# Substitutions in a minibinder against an XRE-family regulator

Our target is a transcriptional regulator with an XRE-family HTH domain, from Gammaproteobacteria.

Target sequence: MSFPQRLAALRKERGLTQQQMADTIGVHISQLRRYEGGTTQPTIEVFRRIVLALSVSADMLLFDEGERGPDDRLKLQFEAVSKLDDKEREAVETVIAGVLHMHDAKRWQVATPSKNEPGTN

Starting minibinder: SRARRYLREARRILRKKELTSEDAKRVNGYVINAIDEFKGLSKKTEEKLDDLIGEVAIYQSNPKKLKRNARKFRRLLEEAIAQ

Folding the sequences together gives this model.
């Protein structure tokens, strides 16, 4: 799926007309037609504005579902982790780092010294 | 009018025996330019042209589907020209 198709699909999912979408992004409707019509690509600056105005990830507009990032099950687990307190979150991060370190060590037979950083806020 | 000239150019492209991804892009460029220039364009016609733009953009990656739908698109363009 192309960027024009993803942009149009996002608009339709939200039930917006092209004029309403153009107003939300802060572009003229003629420019939105060009983006959705595949005649013009937005500049990086305009793309950032689209992402911010629509409160979506850049990945949603650039990639197919599952093409990048964790699968749906992991996404749900990470959403749950974001609701944990700082101490709980730090514990989860330590476990994840440990498992990934063990995975790397099995491939290479050498535990590269790795420091688990303190939990972040 | 200038708007109708754009619509006629889009229609001419859609008559080609074989269509390309670039042809889809050119058609949409002309239709968008026509909407920009068309004084007194009815909202109903504008919506039909917007639907055409969306479909043609989808067929940019599949020119055979563009060709299969070309007659439908030409009839929409003729209706807009006659408005």
């Amino acid at each position: 799926m192309s960027f024009p198709q993803r942009l149009a699909a996002l608009r339709k999912e939200r039930g917006l007309t092209q004029q309403q979408m153009a107003d939300t992004i802060g572009v003229h409707i003629s420019q939105l037609r060009r983006y959705e019509g595949g005649t013009t690509q937005p500049t990086i600056e305009v793309f950032r504005r689209i992402v911010l105005a629509l409160s979506v990830s850049a990945d949603m507009l650039l990639f197919d579902e599952g093409e990048r990032g964790p699968d749906d099950r992991l996404k749900l687990q990470f959403e749950a982790v974001s609701k944990l307190d700082d101490k709980e979150r730090e514990a989860v991060e330590t476990v994840i780092a440990g498992v990934l370190h063990m995975h790397d060590a099995k491939r290479w037979q050498v535990a590269t010294p790795s420091k688990n950083e303190p939990g972040t806020n | 009018s200038r708007a109708r000239r754009y619509l006629r150019e889009a229609r001419r492209i859609l008559r080609k025996k074989e269509l390309t991804s670039e042809d889809a892009k050119r058609v949409n460029g002309y239709v968008i330019n026509a909407i920009d220039e068309f004084k007194g364009l009815s909202k109903k016609t504008e919506e039909k042209l917007d639907d055409l733009i969306g479909e043609v953009a989808i067929y940019q990656s599949n020119p055979k589907k563009l060709k299969r739908n070309a007659r439908k698109f030409r009839r929409l363009l003729e209706e807009a020209i006659a408005q």

Every structure here is a prediction, and every verdict on binding is computed from those structures rather than measured.

## I32V

We begin in the binder's second helix, where I32 rests against the target's R33 and R34. Valine makes that side chain a carbon shorter.

The substitution is predicted to be helpful, and this mutant becomes the working design. The binder shifts, leaving V32 against target R33 and T39. Binder N28 now packs against target G37, binder E46 against target R33, and the backbone of binder D50 hydrogen-bonds to target Q18. In exchange, binder K25 leaves target T39, and binder N28 and N33 give up hydrogen bonds to target G37 and R34. Perhaps the smaller side chain lets the helices settle into a better fit.

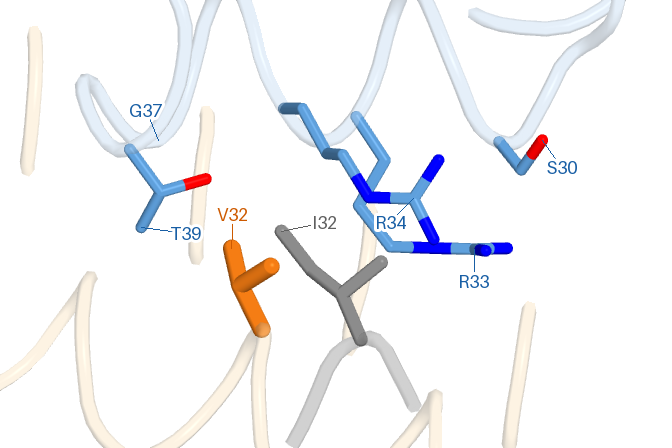
I32V with target S30, R33, R34, G37 and T39; close-ups show the old side chain gray, the new one orange and target residues blue. Only one of the repeated predictions is pictured each time, with dashes for its possible hydrogen bonds; the text follows the consensus of the predictions, so the two can differ.

## L52M

Now to the binder's third helix, where L52 has no lasting contact with the target. It becomes methionine.

The predicted effect is neutral, so we keep leucine. Methionine makes no lasting contact either, and one greasy side chain seems to serve as well as the other.

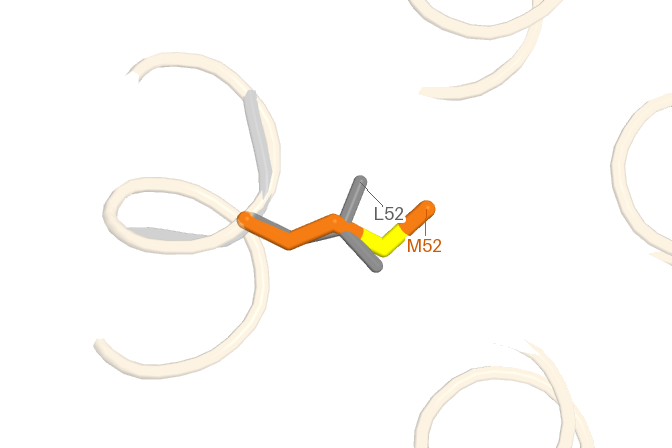
L52M, with no target residue near enough to draw.

## I58V

Further along that helix, binder I58 lies against target A8, A9 and K12, while its backbone hydrogen-bonds to target Q5. What happens with valine here?

It is predicted to be very harmful. V58 touches only target Q5, and the binder moves, recovering several starting contacts while losing those of binder V32 with target T39 and the binder D50 backbone with target Q18. Isoleucine's nonpolar reach probably anchors the working pose.

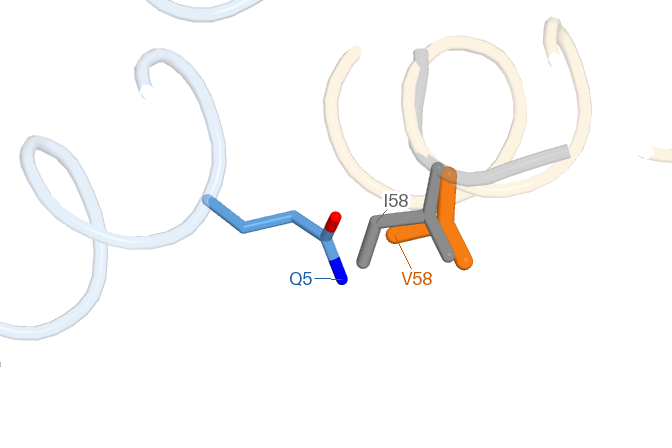
I58V beside target Q5, with the old binder laid onto the new pose.

## D51Q

Binder D51, also in the third helix, just grazes target Q18. Glutamine lengthens the side chain and removes its charge.

The predicted effect is strongly negative. The mutant has no reliable modelled pose, and so faint an original contact doesn't explain why.

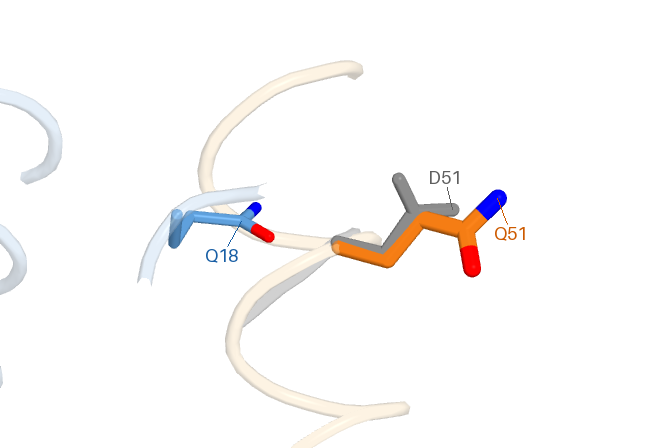
D51Q beside target Q18, with the mutant laid onto the working design's pose.

## K44E

Next comes a charge reversal at binder K44, early in the third helix and without any persistent target contact.

This one is predicted to be harmless, with no gain, and lysine stays. Glutamate doesn't engage the target either, which is presumably why the charge matters little.

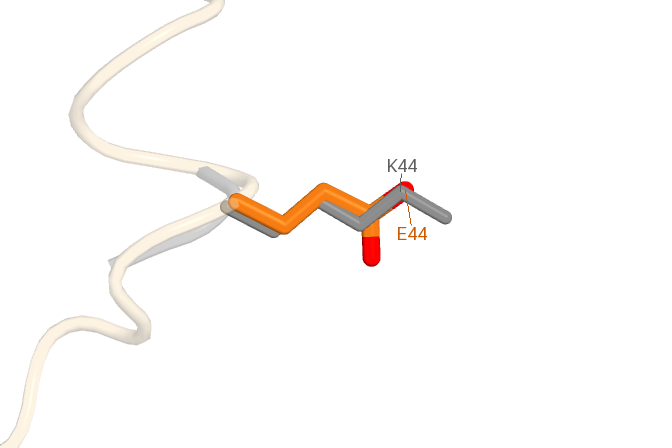
K44E, with no target residue within drawing range.

## I58T

We return to binder I58 and its contacts with target Q5, A8, A9 and K12. Threonine is branched too, but smaller and polar.

The substitution is predicted to be very harmful. Only packing against target Q5 remains at this position, and the binder slides much as it did with valine. Branching alone, it seems, cannot replace the larger hydrophobic surface.

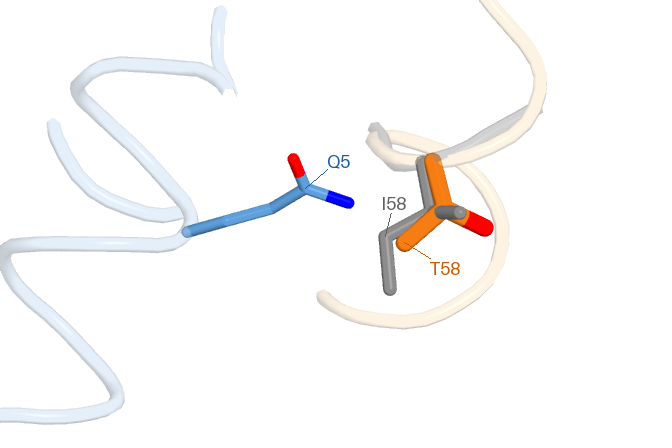
I58T beside target Q5, with the old binder overlaid on the new pose.

## S61N

In the loop after the binder's third helix, S61 hydrogen-bonds to target Q5. Here it becomes asparagine.

The predicted effect is negative. N61 still bonds to target Q5, so the contacts offer no clear explanation. The larger amide may simply fit less comfortably than serine's hydroxyl.

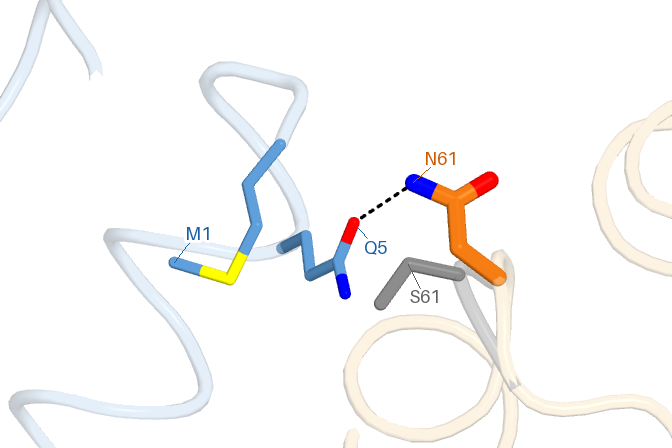
S61N with target M1 and Q5.

## A57K

Binder A57, in the third helix, brushes target P4, Q5, A8 and E36. This mutant puts a long, positively charged lysine there.

Lysine is predicted to be very harmful, and no dependable pose emerges. You might imagine it pairing with target E36, but a methyl group with so many neighbours probably has little room to grow.

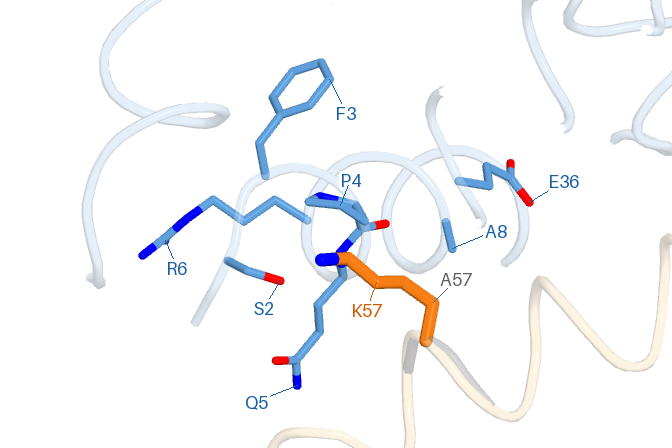
A57K laid onto the working design's pose, with target S2, F3, P4, Q5, R6, A8 and E36.

## S61W

Back in the binder's loop, S61, the hydrogen-bond partner of target Q5, becomes tryptophan.

Here the predicted effect is strongly negative, with the binder's placement left uncertain. Taken with asparagine, this suggests that the position prefers a small side chain.

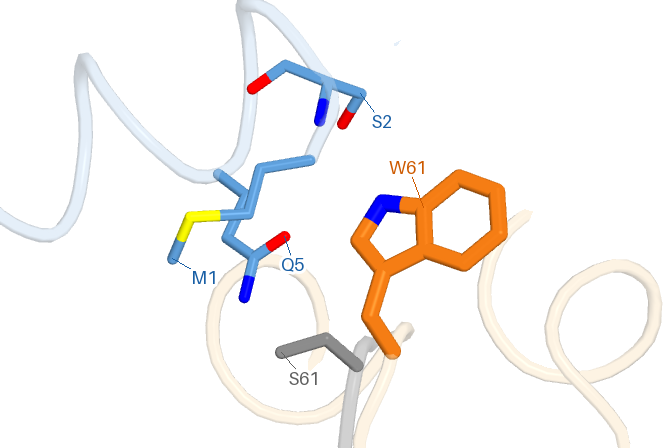
S61W with target M1, S2 and Q5.

## D50N

Binder D50, in the third helix, forms a salt bridge with target R33, packs against target Q18 and bonds to that glutamine through its backbone. Asparagine keeps the shape without the charge.

The substitution is predicted to be harmful. The contacts with target Q18 survive, but the salt bridge becomes a hydrogen bond. Target R33 picks up a salt bridge from binder D36 and loses its packing with binder E46. That rearrangement apparently doesn't make up for the missing charge at position 50.

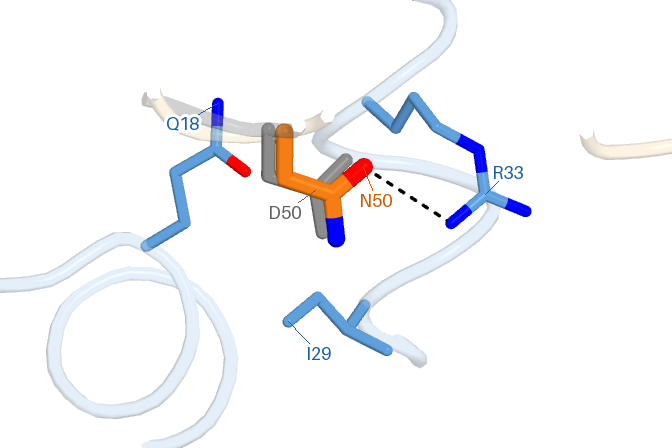
D50N with target Q18, I29 and R33.

## E46I

One turn earlier, binder E46 both packs against target R33 and forms a salt bridge with it. Now we have isoleucine in its place.

The predicted effect is positive, and the working design now carries I32V and E46I. Yet I46 only skims target R33, so the contacts don't account for the gain. Possibly the arginine is already well served by binder D50, making this second acid dispensable.

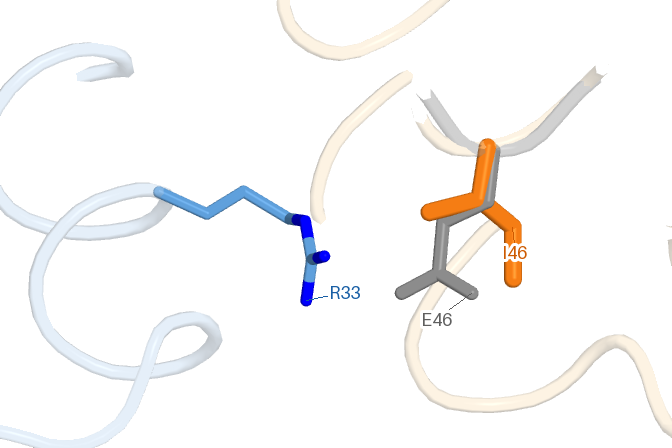
E46I beside target R33.

## I58Q

Binder I58 still lies on target A8, A9 and K12, with its backbone bonded to target Q5. This time it becomes glutamine, longer and polar.

That is predicted to be very harmful. Q58 hardly reaches target Q5, the pose shifts, and binder V32, D50 and I53 lose contacts with target T39, Q18 and R33, respectively. Length without hydrophobic bulk appears insufficient for this patch.

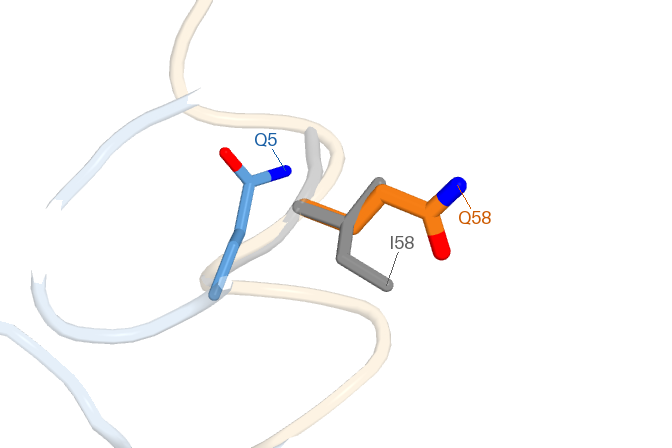
I58Q beside target Q5, with the old binder placed on the new pose.

## L52M

Methionine for binder L52 comes up again, now with I46 present. The leucine still has no regular partner on the target.

The substitution is predicted to be harmless but no improvement, and we leave it behind. M52 also stays clear of the interface, which likely explains the indifference.

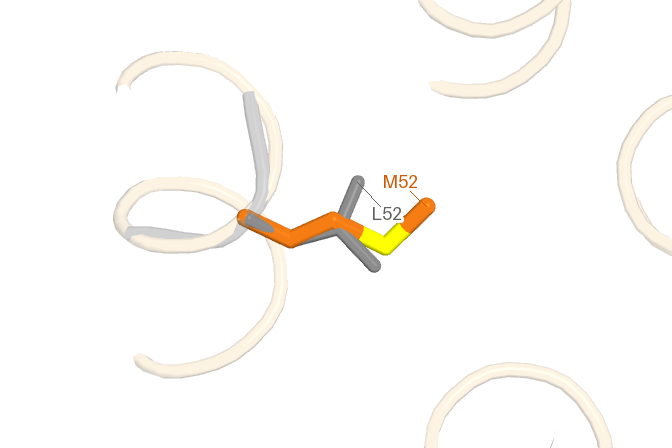
L52M, with no target residue close enough to appear.

## Q60M

At the end of the binder's third helix, Q60 hydrogen-bonds to target S2. Methionine is similar in length but lacks the amide.

Its predicted effect is strongly negative. M60 lies against target G38 instead, and the binder moves, regaining some starting contacts while binder V32, D50 and I53 lose the same ones as with I58Q. The bond to target S2 probably helps hold this end in place.

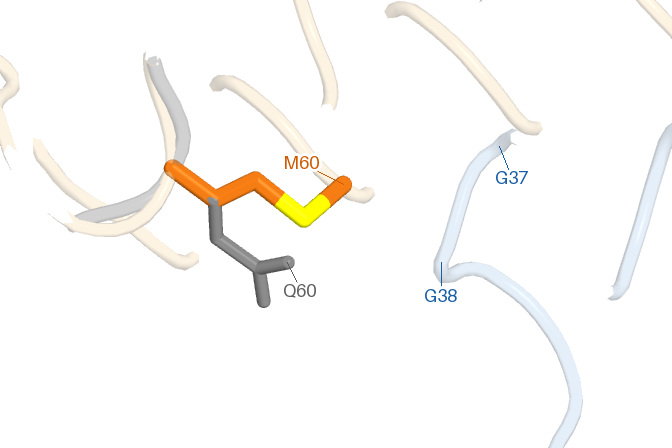
Q60M with target G37 and G38, the old binder laid onto the new pose.

## A57R

Consider binder A57 again, lightly touching target P4, Q5, A8 and E36. The replacement is arginine.

It is predicted to be very harmful. As with lysine, the model finds no convincing pose, consistent with a space too tight for a long side chain.

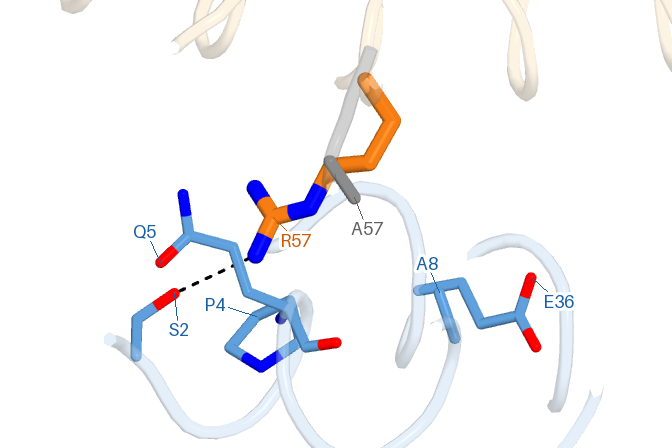
A57R with target S2, P4, Q5, A8 and E36.

## D51W

Binder D51, with its glancing contact to target Q18, now becomes a large aromatic, tryptophan.

This is predicted to be helpful, and W51 joins V32 and I46 in the working design. The ring itself only grazes target Q18, but a salt bridge appears between binder E55 and target K12. The benefit may therefore be indirect. It can't be just the removal of charge, since glutamine removed that too.

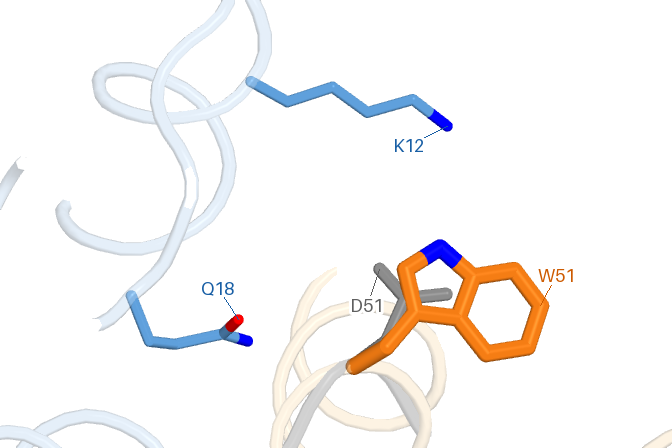
D51W with target K12 and Q18.

## A57D

Binder A57, close to target P4, Q5, A8 and E36, becomes aspartate, which is short and negatively charged.

The predicted effect is strongly negative, again without a trustworthy pose, so alanine stays. Both signs of charge fare badly here, which points to crowding or the cost of burying a charged group.

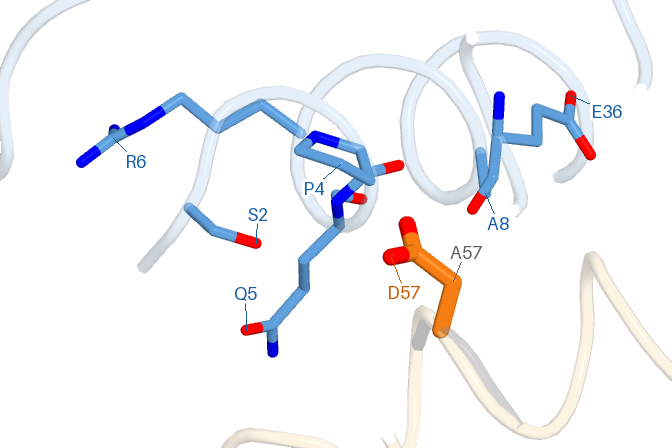
A57D laid onto the working design's pose, with target S2, P4, Q5, R6, A8 and E36.

## What this target wants

The best design overall carries I32V, E46I and D51W. Its interface is confidently modelled, and it is predicted to bind far better than our starting point.

Its sequence: SRARRYLREARRILRKKELTSEDAKRVNGYVVNAIDEFKGLSKKTIEKLDWLIGEVAIYQSNPKKLKRNARKFRRLLEEAIAQ

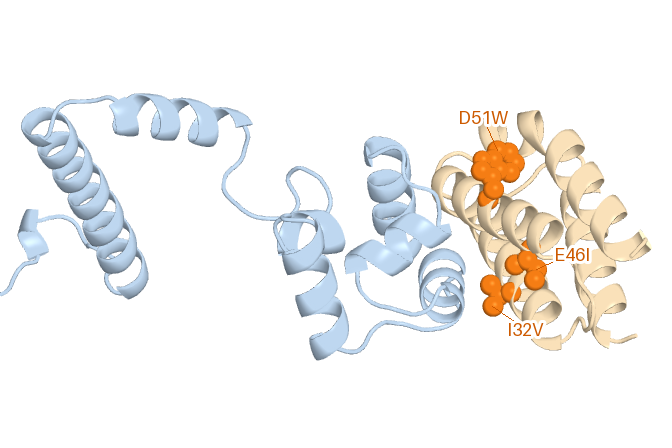
The whole final complex, target pale blue and binder pale orange, with side chains that differ from the start as orange spheres.

Near the target's N-terminus, the predictions favor isoleucine at binder position 58, covering target A8, A9 and K12, with a tiny alanine beside it at 57. They also favor polar partners for target S2 and Q5: glutamine at binder position 60 and a small serine at 61.

Around target R33, they favor an acid at binder position 50, isoleucine over glutamate at 46, and valine over isoleucine at 32, where it meets target T39. Tryptophan is preferred at binder position 51, though its role is unclear. The modelled interface also includes salt bridges from binder D36 and E55 to target R34 and K12, and packing of binder N28 on target G37, I35 on target R33, and I53 on target R33 and E36; those binder positions go untested.

Binder positions 44 and 52 tolerate the substitutions tried. What the predictions tell us to avoid is a smaller or polar residue at 58, a larger, charged one at 57, extra bulk at 61, glutamine at 51, and losing either the charge at 50 or the hydrogen bond at 60.